The target was the probable septum site-determining protein MinC from Eubacteriales.

Target sequence: MENGAKVISFKGTAEGLVITIPEEMETDRIMDQIAMKVKAAERFFRGAKLKVIYRGKKLSADEEKRLVNVMQENSSVTVEDVKYEVVPPPVEIEKPQNISGMPLRRIYFKDLEEGPCKFIRGTVRGGTRILFEGNVVVIGDVNPGSEIVAAGNVVIFGALRGMVHAGADGNRDAFVAALRLAPTQLRIGDIITRCPDTDEDGEIQPEIAVVREGRIYVEPL

Starting binder: RSVYDRMMGVLDSGKVDGYPRDAAFLRRNARRLKAGEITEDEHNEIVYEANLPERVFELVLEAFAQ

Modelled complex:
């Protein structure tokens, strides 16, 4: 959870509407932004019954009640429940800050330093297991039944269809990138997921997998 | 404006081009809506529950604000 955000954000999930509230935002401003956002979203929600899960700034019981009232007064929604979600602190050990002047896409280059890198030219065939205590770059495809375990990042210049584990020493800041990201299993640090089926036209779209808020997200490059 | 038209507005705007998997998901469900396979309320519920990236979900909400 980012502690520097200046605006309130909404995110829909099967568990409810996740509302992220900046820690430093004053209550009256919180209520004004909530009112504005639910009013603007009225046509989307159309009288829905919502469970609200909020993060960031902890609200008092009176402030939670006010939040519910503001949402219901400025829209047709019914708020069924309000719950605060505690997000554990992201850092146990202080790390050096990244150097100023990083490239425009620095969200893909967190605190990971240039470490040892293993380059593999060619296809990683089924039954092959690559284990390396650094970053792994494959120039080629990674086929089903193969496994790549890297202490650092994994980059596949080709189709990733095998199993991959980046940040194998527990580093959730590691990433996995591929020209086609379709792994049978994807693990970054201690977070594991399986690639869901997608209804696509089959074009190659480079993607990167990262951990955010304890879950793996796949984003385009 | 129908829900279908609002969704095609955001999908054709280019603003979700950076999220091709989410854009494909949204196009698929807009097509289901146009085909009558799901209602407008069912469509919005599917989109709401899809765990879309925050930026994409906010863009969807903006399409319904107009």
């Amino acid at each position: 959870m980012e502690n520097g955000a200046k605006v309130i954000s909404f995110k829909g999930t099967a568990e409810g509407l996740v509302i992220t509230i900046p820690e430093e935002m004053e209550t009256d401003r919180i209520m004004d932004q909530i009112a504005m956002k639910v009013k603007a979203a009225e046509r989307f929600f159309r009288g829905a019954k919502l469970k609200v899960i909020y993060r960031g700034k902890k609200l008092s019981a009176d402030e939670e009640k006010r939040l519910v009232n503001v949402m219901q007064e400025n829209s047709s929604v019914t708020v069924e429940d309000v719950k605060y979600e505690v997000v554990p602190p992201p850092v146990e050990i202080e790390k050096p800050q990244n150097i100023s002047g990083m490239p425009l896409r620095r969200i893909y280059f967190k605190d990971l330093e240039e470490g040892p890198c293993k380059f593999i030219r060619g296809t990683v065939r089924g039954g092959t297991r690559i284990l390396f205590e650094g970053n792994v770059v494959v120039i080629g495809d990674v086929n089903p039944g193969s496994e790549i375990v890297a202490a650092g990042n994994v980059v596949i210049f080709g189709a990733l269809r095998g199993m991959v584990h980046a940040g194998a020493d527990g580093n959730r800041d590691a990433f996995v990138a591929a020209l086609r990201l379709a792994p049978t299993q994807l693990r970054i640090g201690d977070i594991i997921t399986r690639c869901p089926d997608t209804d696509e036209d089959g074009e190659i779209q480079p993607e990167i997998a990262v951990v955010r808020e304890g879950r793996i997200y796949v984003e385009p490059l | 404006r129908s829900v279908y038209d609002r969704m095609m507005g955001v999908l054709d705007s280019g603003k979700v081009d950076g999220y091709p998997r989410d854009a494909a998901f949204l196009r698929r469900n807009a097509r289901r809506l146009k085909a009558g396979e799901i209602t407008e309320d069912e469509h919005n519920e599917i989109v709401y529950e899809a765990n879309l990236p925050e930026r994409v979900f906010e863009l969807v909400l903006e399409a319904f604000a107009q």

All structures and binding effects described here were computed, not measured.

## Candidate 1

Y19R+F57H was predicted to diminish binding sharply relative to the starting binder, the initial baseline. F57, on binder helix 4, had rested against target F10, K11, G12 and F44. The mutant docked differently, with H57 against target R215 and Y217. Loop position 19, previously without a steady partner, now formed a salt bridge with target E207 and touched P220. A smaller, more polar ring at 57 may have loosened the original site, though either mutation could have driven the move.

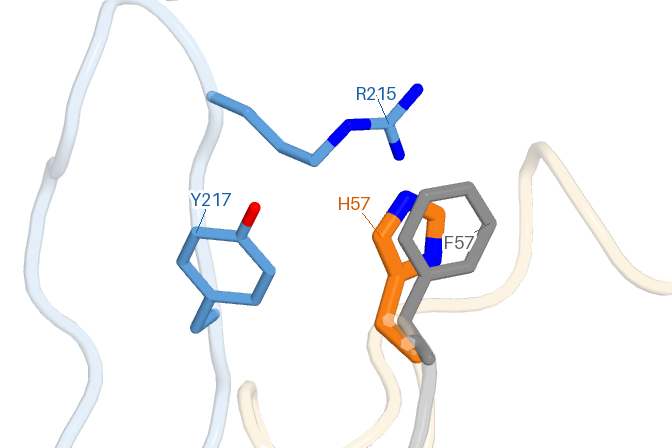
F57H near target R215 and Y217, with the old binder laid onto the new pose (old side chain gray, new one orange, target residues blue). These views use one predicted model apiece and draw its polar contacts as dashes; the description keeps to bonds found in a majority of the models.

## Candidate 2

E49Y was predicted to diminish binding greatly. E49, on binder helix 3, had lain against target loop residues T13 and A14, and the mutant could not be placed with confidence. A bulky aromatic ring may suit this loop less well than a flexible, charged glutamate.

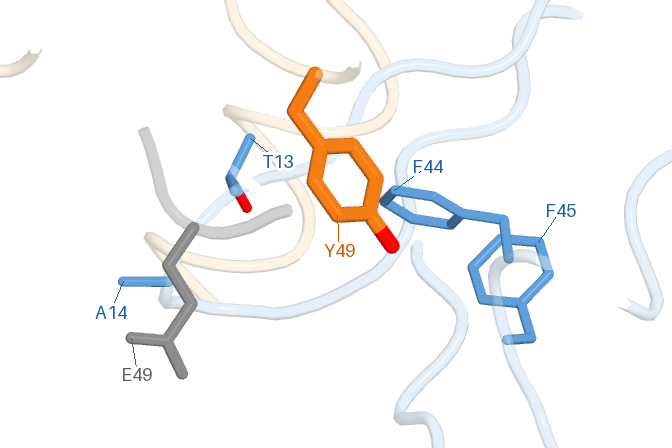
E49Y laid onto the baseline pose, with target T13, A14, F44 and F45.

## Candidate 3

With N51I+F57R, predicted binding diminished steeply. Binder loop residue N51 had hydrogen-bonded to target K11, which an isoleucine side chain cannot do, while arginine put a charge where F57 had met target F10 and F44. Either change could explain why no reliable pose emerged.

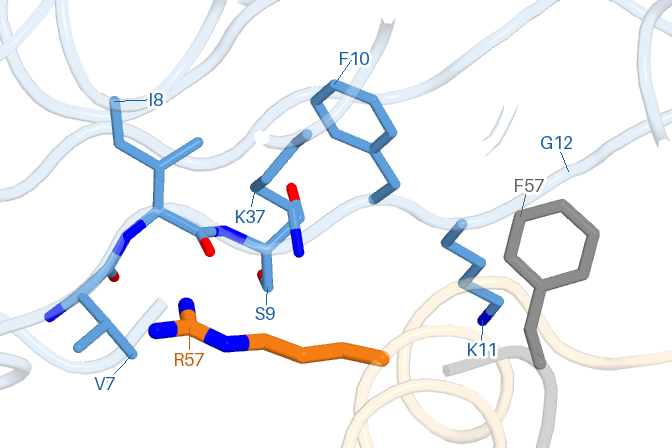
F57R laid onto the baseline pose, with target residues including F10, K11, G12 and K37.

## Candidate 4

F57W alone was predicted to diminish binding severely, and it left the docking uncertain. Tryptophan kept the position aromatic, so its larger ring was perhaps a poor fit for the space that phenylalanine had filled between the target's F10–G12 strand and helical F44.

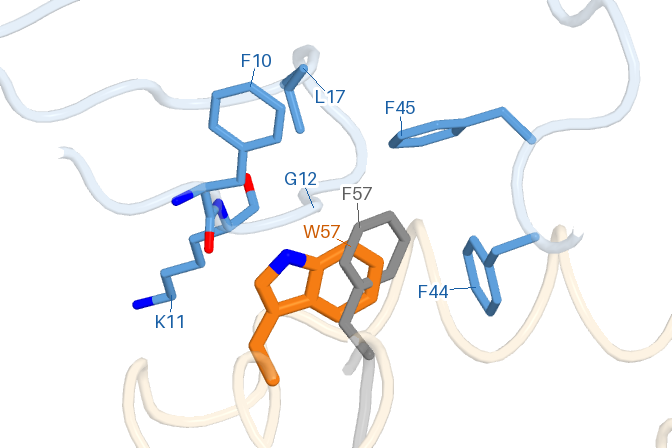
F57W with target F10, K11, G12, L17, F44 and F45.

## Candidate 5

L52P+F57W was predicted to diminish binding by a wide margin. Binder loop residue L52 had only grazed target K11 and G12, and the mutant had no dependable pose. Proline restricts the backbone, but its effect was unclear because F57W had already been damaging alone.

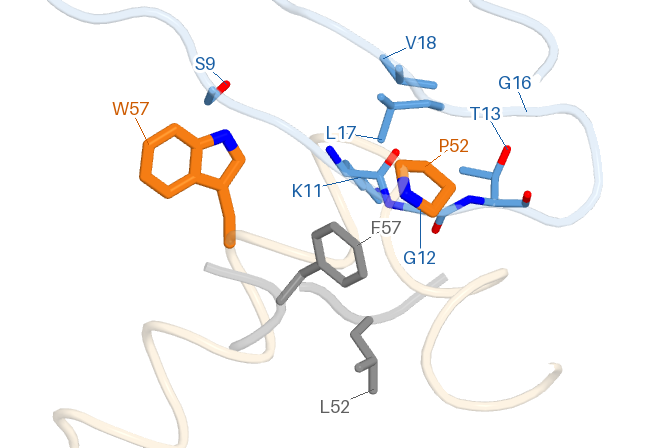
L52P+F57W laid onto the baseline pose, with target residues including K11, G12 and L17.

## Candidate 6

For Y48L+E49F, the prediction was greatly diminished binding. Y48, on binder helix 3, had nestled among target G12, G16, L17, F44, F45 and L50, with a hydrogen bond to the L17 backbone and a backbone-to-backbone bond with T13. Leucine removed its ring and hydroxyl, while phenylalanine replaced the acid beside target T13 and A14. No trustworthy pose resulted, and this pair alone could not separate the two effects.

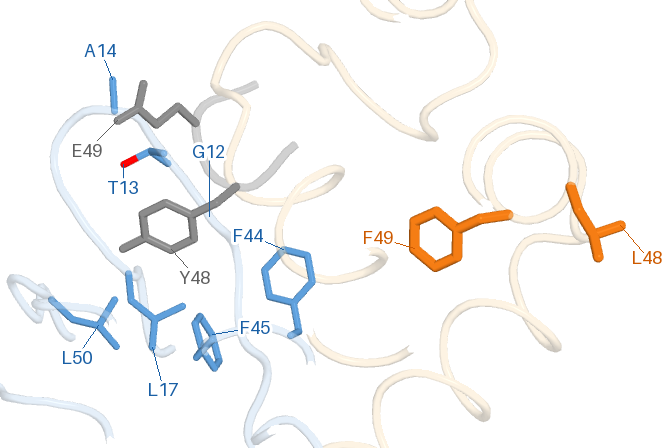
Y48L+E49F laid onto the baseline pose, with target residues including T13, A14, L17 and F44.

## Candidate 7

P20V+E49L was predicted to diminish binding markedly, with no convincing placement. P20, on binder helix 2, had only brushed target Q205 and E207. That made a hydrophobic residue beside target T13 and A14 the likelier cause, as with the earlier E49 replacements, although losing proline could also have altered the binder's shape.

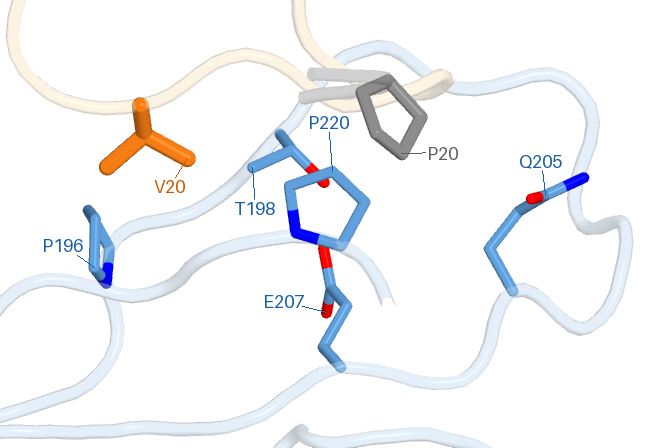
P20V laid onto the baseline pose, with target residues including Q205 and E207.

## Candidate 8

N44F+F57Y diminished predicted binding heavily and left the pose unresolved. N44, on binder helix 3, had touched target F44 and hydrogen-bonded to its backbone. Phenylalanine lacks the amide for such a bond, and tyrosine at 57 added a hydroxyl that may have been hard to bury near target F10 and F44.

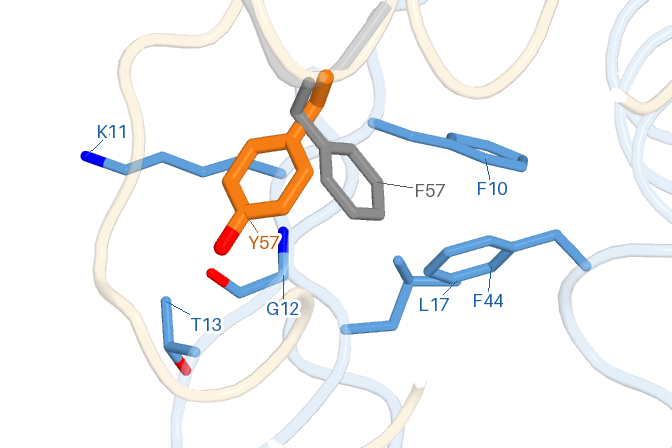
F57Y laid onto the baseline pose, with target residues including F10, G12 and F44.

## Candidate 9

D41W+F64I was predicted to diminish binding strongly. On binder helix 3, tryptophan removed the charge that had paired with target R46. On helix 4, isoleucine replaced a ring lying against target R43 and F44. Both losses plausibly mattered, but there was no reliable pose to inspect.

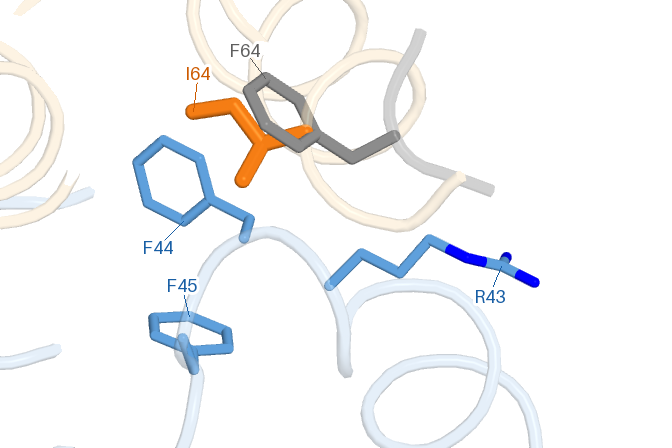
F64I laid onto the baseline pose, with target R43, F44 and F45.

## Candidate 10

With F57I+F64I, binding was predicted to diminish drastically, and the docking became uncertain. Both binder rings had leaned on target F44. Isoleucine is also hydrophobic, which suggested that size or flatness mattered at one or both positions.

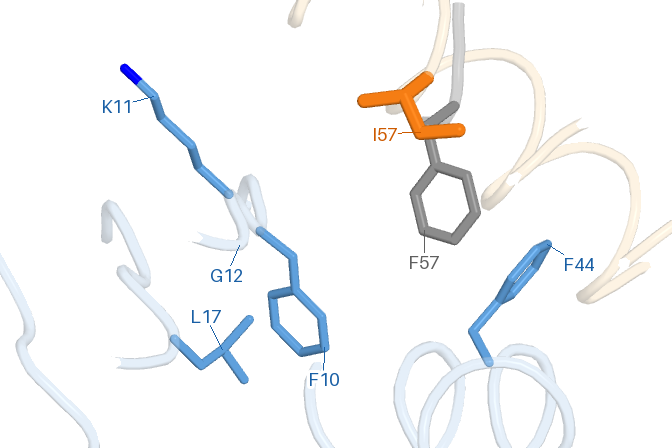
F57I with target F10, K11, G12, L17 and F44.

## Candidate 11

N44F by itself was predicted to diminish binding greatly, again without a credible pose. A small polar side chain able to bond to the backbone around target F44 apparently suited this spot better than a large ring.

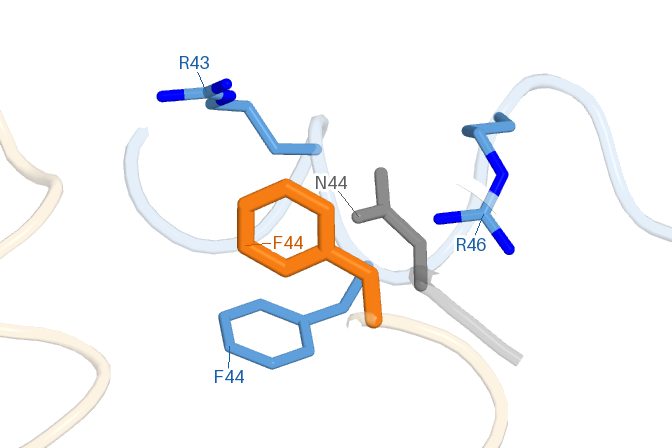
Binder mutation N44F with target R43, F44 and R46.

## Candidate 12

L52F was predicted to diminish binding sharply, and the binder could not be placed reliably. This loop leucine had made only glancing contact with target K11 and G12, so the contacts did not explain the result. The starting binder remained the baseline.

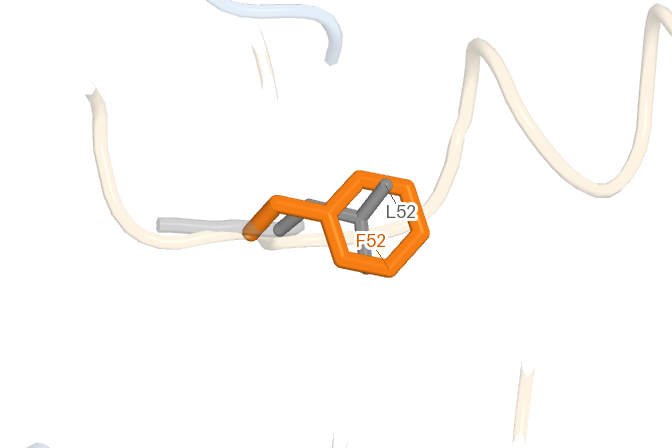
L52F laid onto the baseline pose, with no target residue close enough to draw.

## Candidate 13

E45R was predicted to boost binding and was carried into the baseline. Neither glutamate nor arginine at this helix 3 position held a steady target contact, although the pose shifted. Reversing the charge may have changed the electrostatics of an acidic stretch of the binder, but no direct contact accounted for the gain.

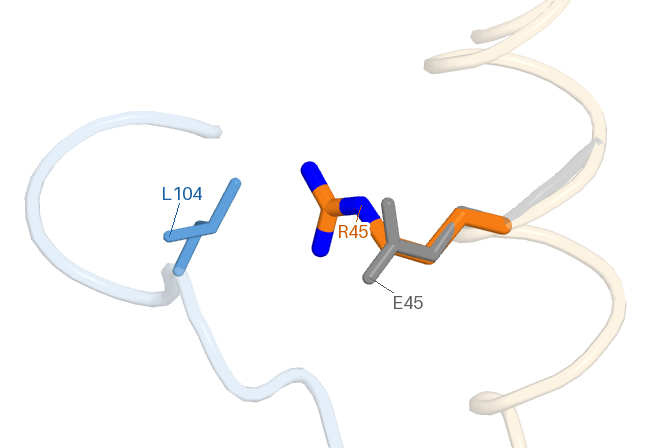
E45R with target L104, the old binder laid onto the new pose.

## Candidate 14

E40R+E54D was predicted to diminish binding steeply against the new baseline. On binder helix 3, E40's salt bridge with target R46 gave way to an arginine pressed against that same positive residue. On helix 4, the shorter D54 lost E54's hydrogen bond to target S9 and touched K11 instead.

In the shifted pose, binder E58 no longer rested on target S9, while the backbone of binder A65 gained a hydrogen bond to target R43. Charge repulsion and a looser hold on the strand probably outweighed that addition.

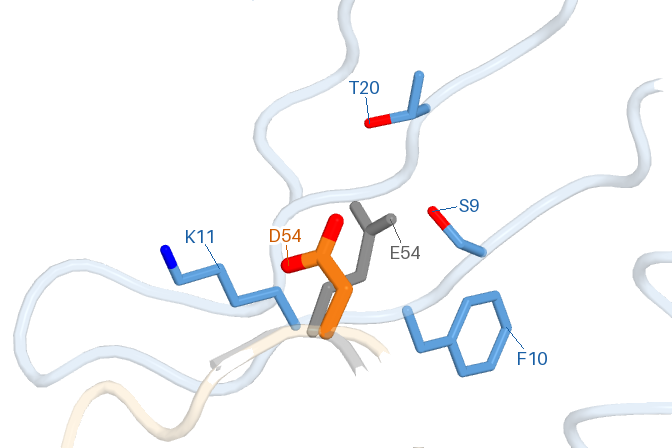
E54D with target S9, F10, K11 and T20.

## Candidate 15

Y48L was predicted to boost binding, and it joined E45R in the baseline. Leucine kept the backbone bond with target T13 and the contact with F44 but gave up tyrosine's other partners. As the pose shifted, target R43 gained a hydrogen bond from the backbone of binder R1, contact with binder V3 and a salt bridge with binder E40. Binder N44 lost its bond to the target F44 backbone, and binder E49 eased away from target A14.

The smaller side chain may have let the binder settle more favorably. This also cast suspicion on E49F in candidate 6, though that candidate lacked E45R.

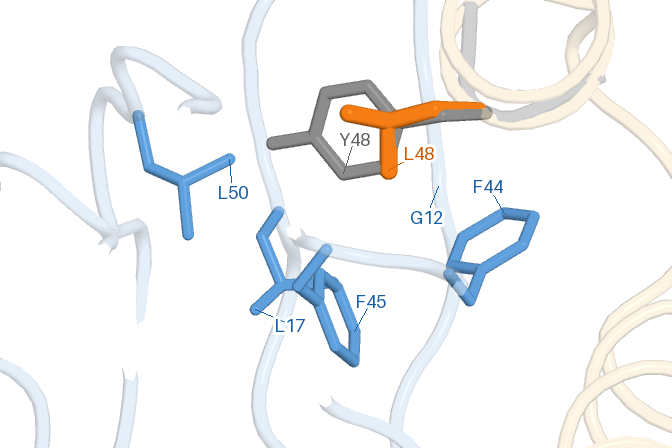
Y48L with target G12, L17, F44, F45 and L50, the old binder laid onto the new pose.

## Candidate 16

E49Y, now on the updated baseline, was predicted to diminish binding severely and gave no dependable pose. Binder E49 by then only skimmed target T13 and A14, so direct contacts explained little. Its charge or polarity may have mattered, since every candidate with a bulky, uncharged replacement fared poorly.

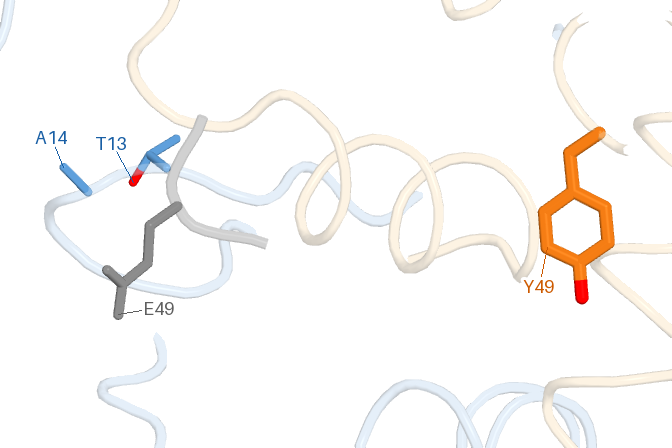
E49Y laid onto the baseline pose, with target T13 and A14.

## Candidate 17

For F57I+E58I, predicted binding diminished greatly, and the pose was uncertain. Binder F57 had been seated among target F10, K11, G12, L17 and F44. Its neighbor E58 had touched target S9, hydrogen-bonded to the F10 backbone and formed a salt bridge with K37. Isoleucines could supply neither the ring nor those polar interactions, and either loss might have sufficed.

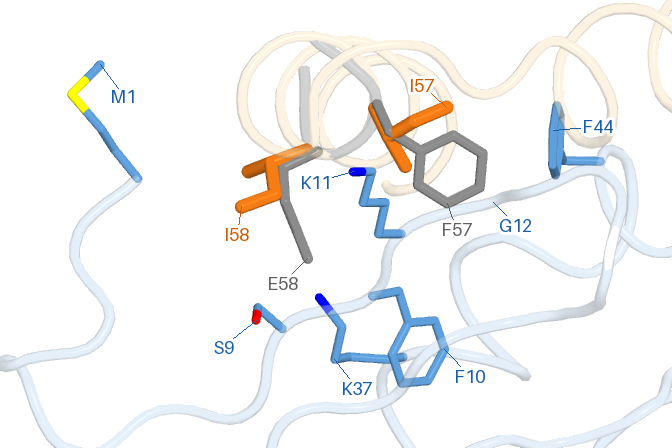
F57I+E58I laid onto the baseline pose, with target residues including S9, F10, K37 and F44.

## Candidate 18

R6I+F64Y was predicted to boost binding, and both mutations were kept. R6, on binder helix 1, had sat near the like-charged target R43, which neutral I6 only brushed. Y64 preserved the ring's contacts with target A41, R43 and F44, while binder V3 lost touch with R43. Relief of repulsion was a plausible cause, but neither mutation was tested alone.

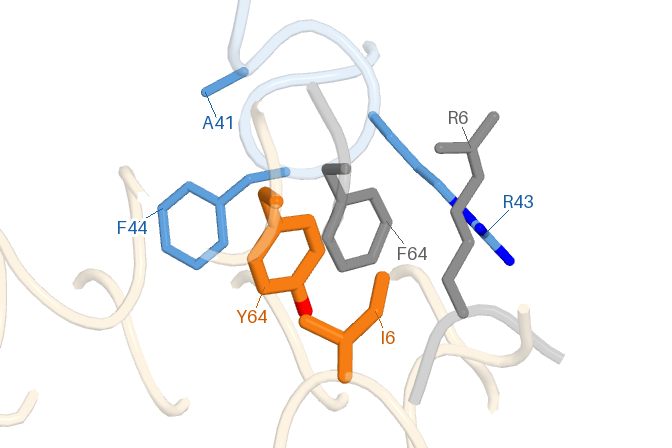
R6I+F64Y with target A41, R43 and F44.

## The resulting design

The best design carried R6I+E45R+Y48L+F64Y, a combination predicted to boost binding greatly over the start, and its interface was modelled with confidence.

Final binder: RSVYDIMMGVLDSGKVDGYPRDAAFLRRNARRLKAGEITEDEHNRIVLEANLPERVFELVLEAYAQ

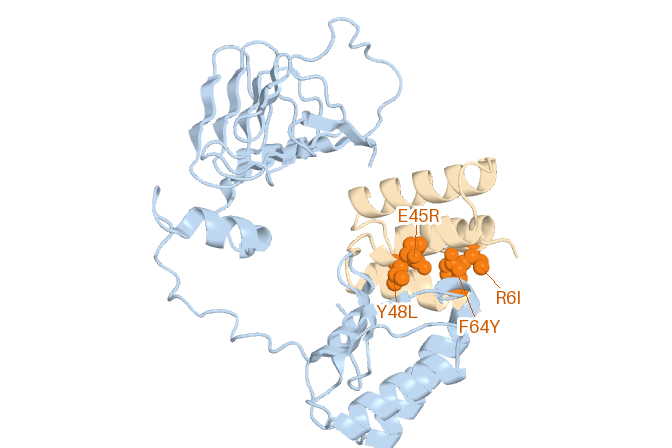
The final complex, with the target pale blue, the binder pale orange and the mutated side chains as orange spheres.

The predictions favored a hydrophobic cluster around target F44, built from binder V47, L48, F57, L61 and Y64. Phenylalanine was preferred at 57, leucine sufficed at 48, and either phenylalanine or tyrosine served at 64.

Around this core, they favored acids facing the target's basic residues: binder E40 with R43 and R46, D41 with R46, and E58 with K37. Polar side chains added hydrogen bonds, from binder E54 to target S9 and from binder N44, N51 and E58 to the target backbone at R43, A14 and F10, respectively. Arginine was favored at binder position 45, where it ultimately rested against target A48.

The predictions disfavored replacing binder F57, even with another aromatic, and placing phenylalanine at 44 or 52 or bulky uncharged residues at 49. More tentatively, because the evidence came from paired mutations, they argued against removing the interface acids or setting positive charges beside target R43 and R46.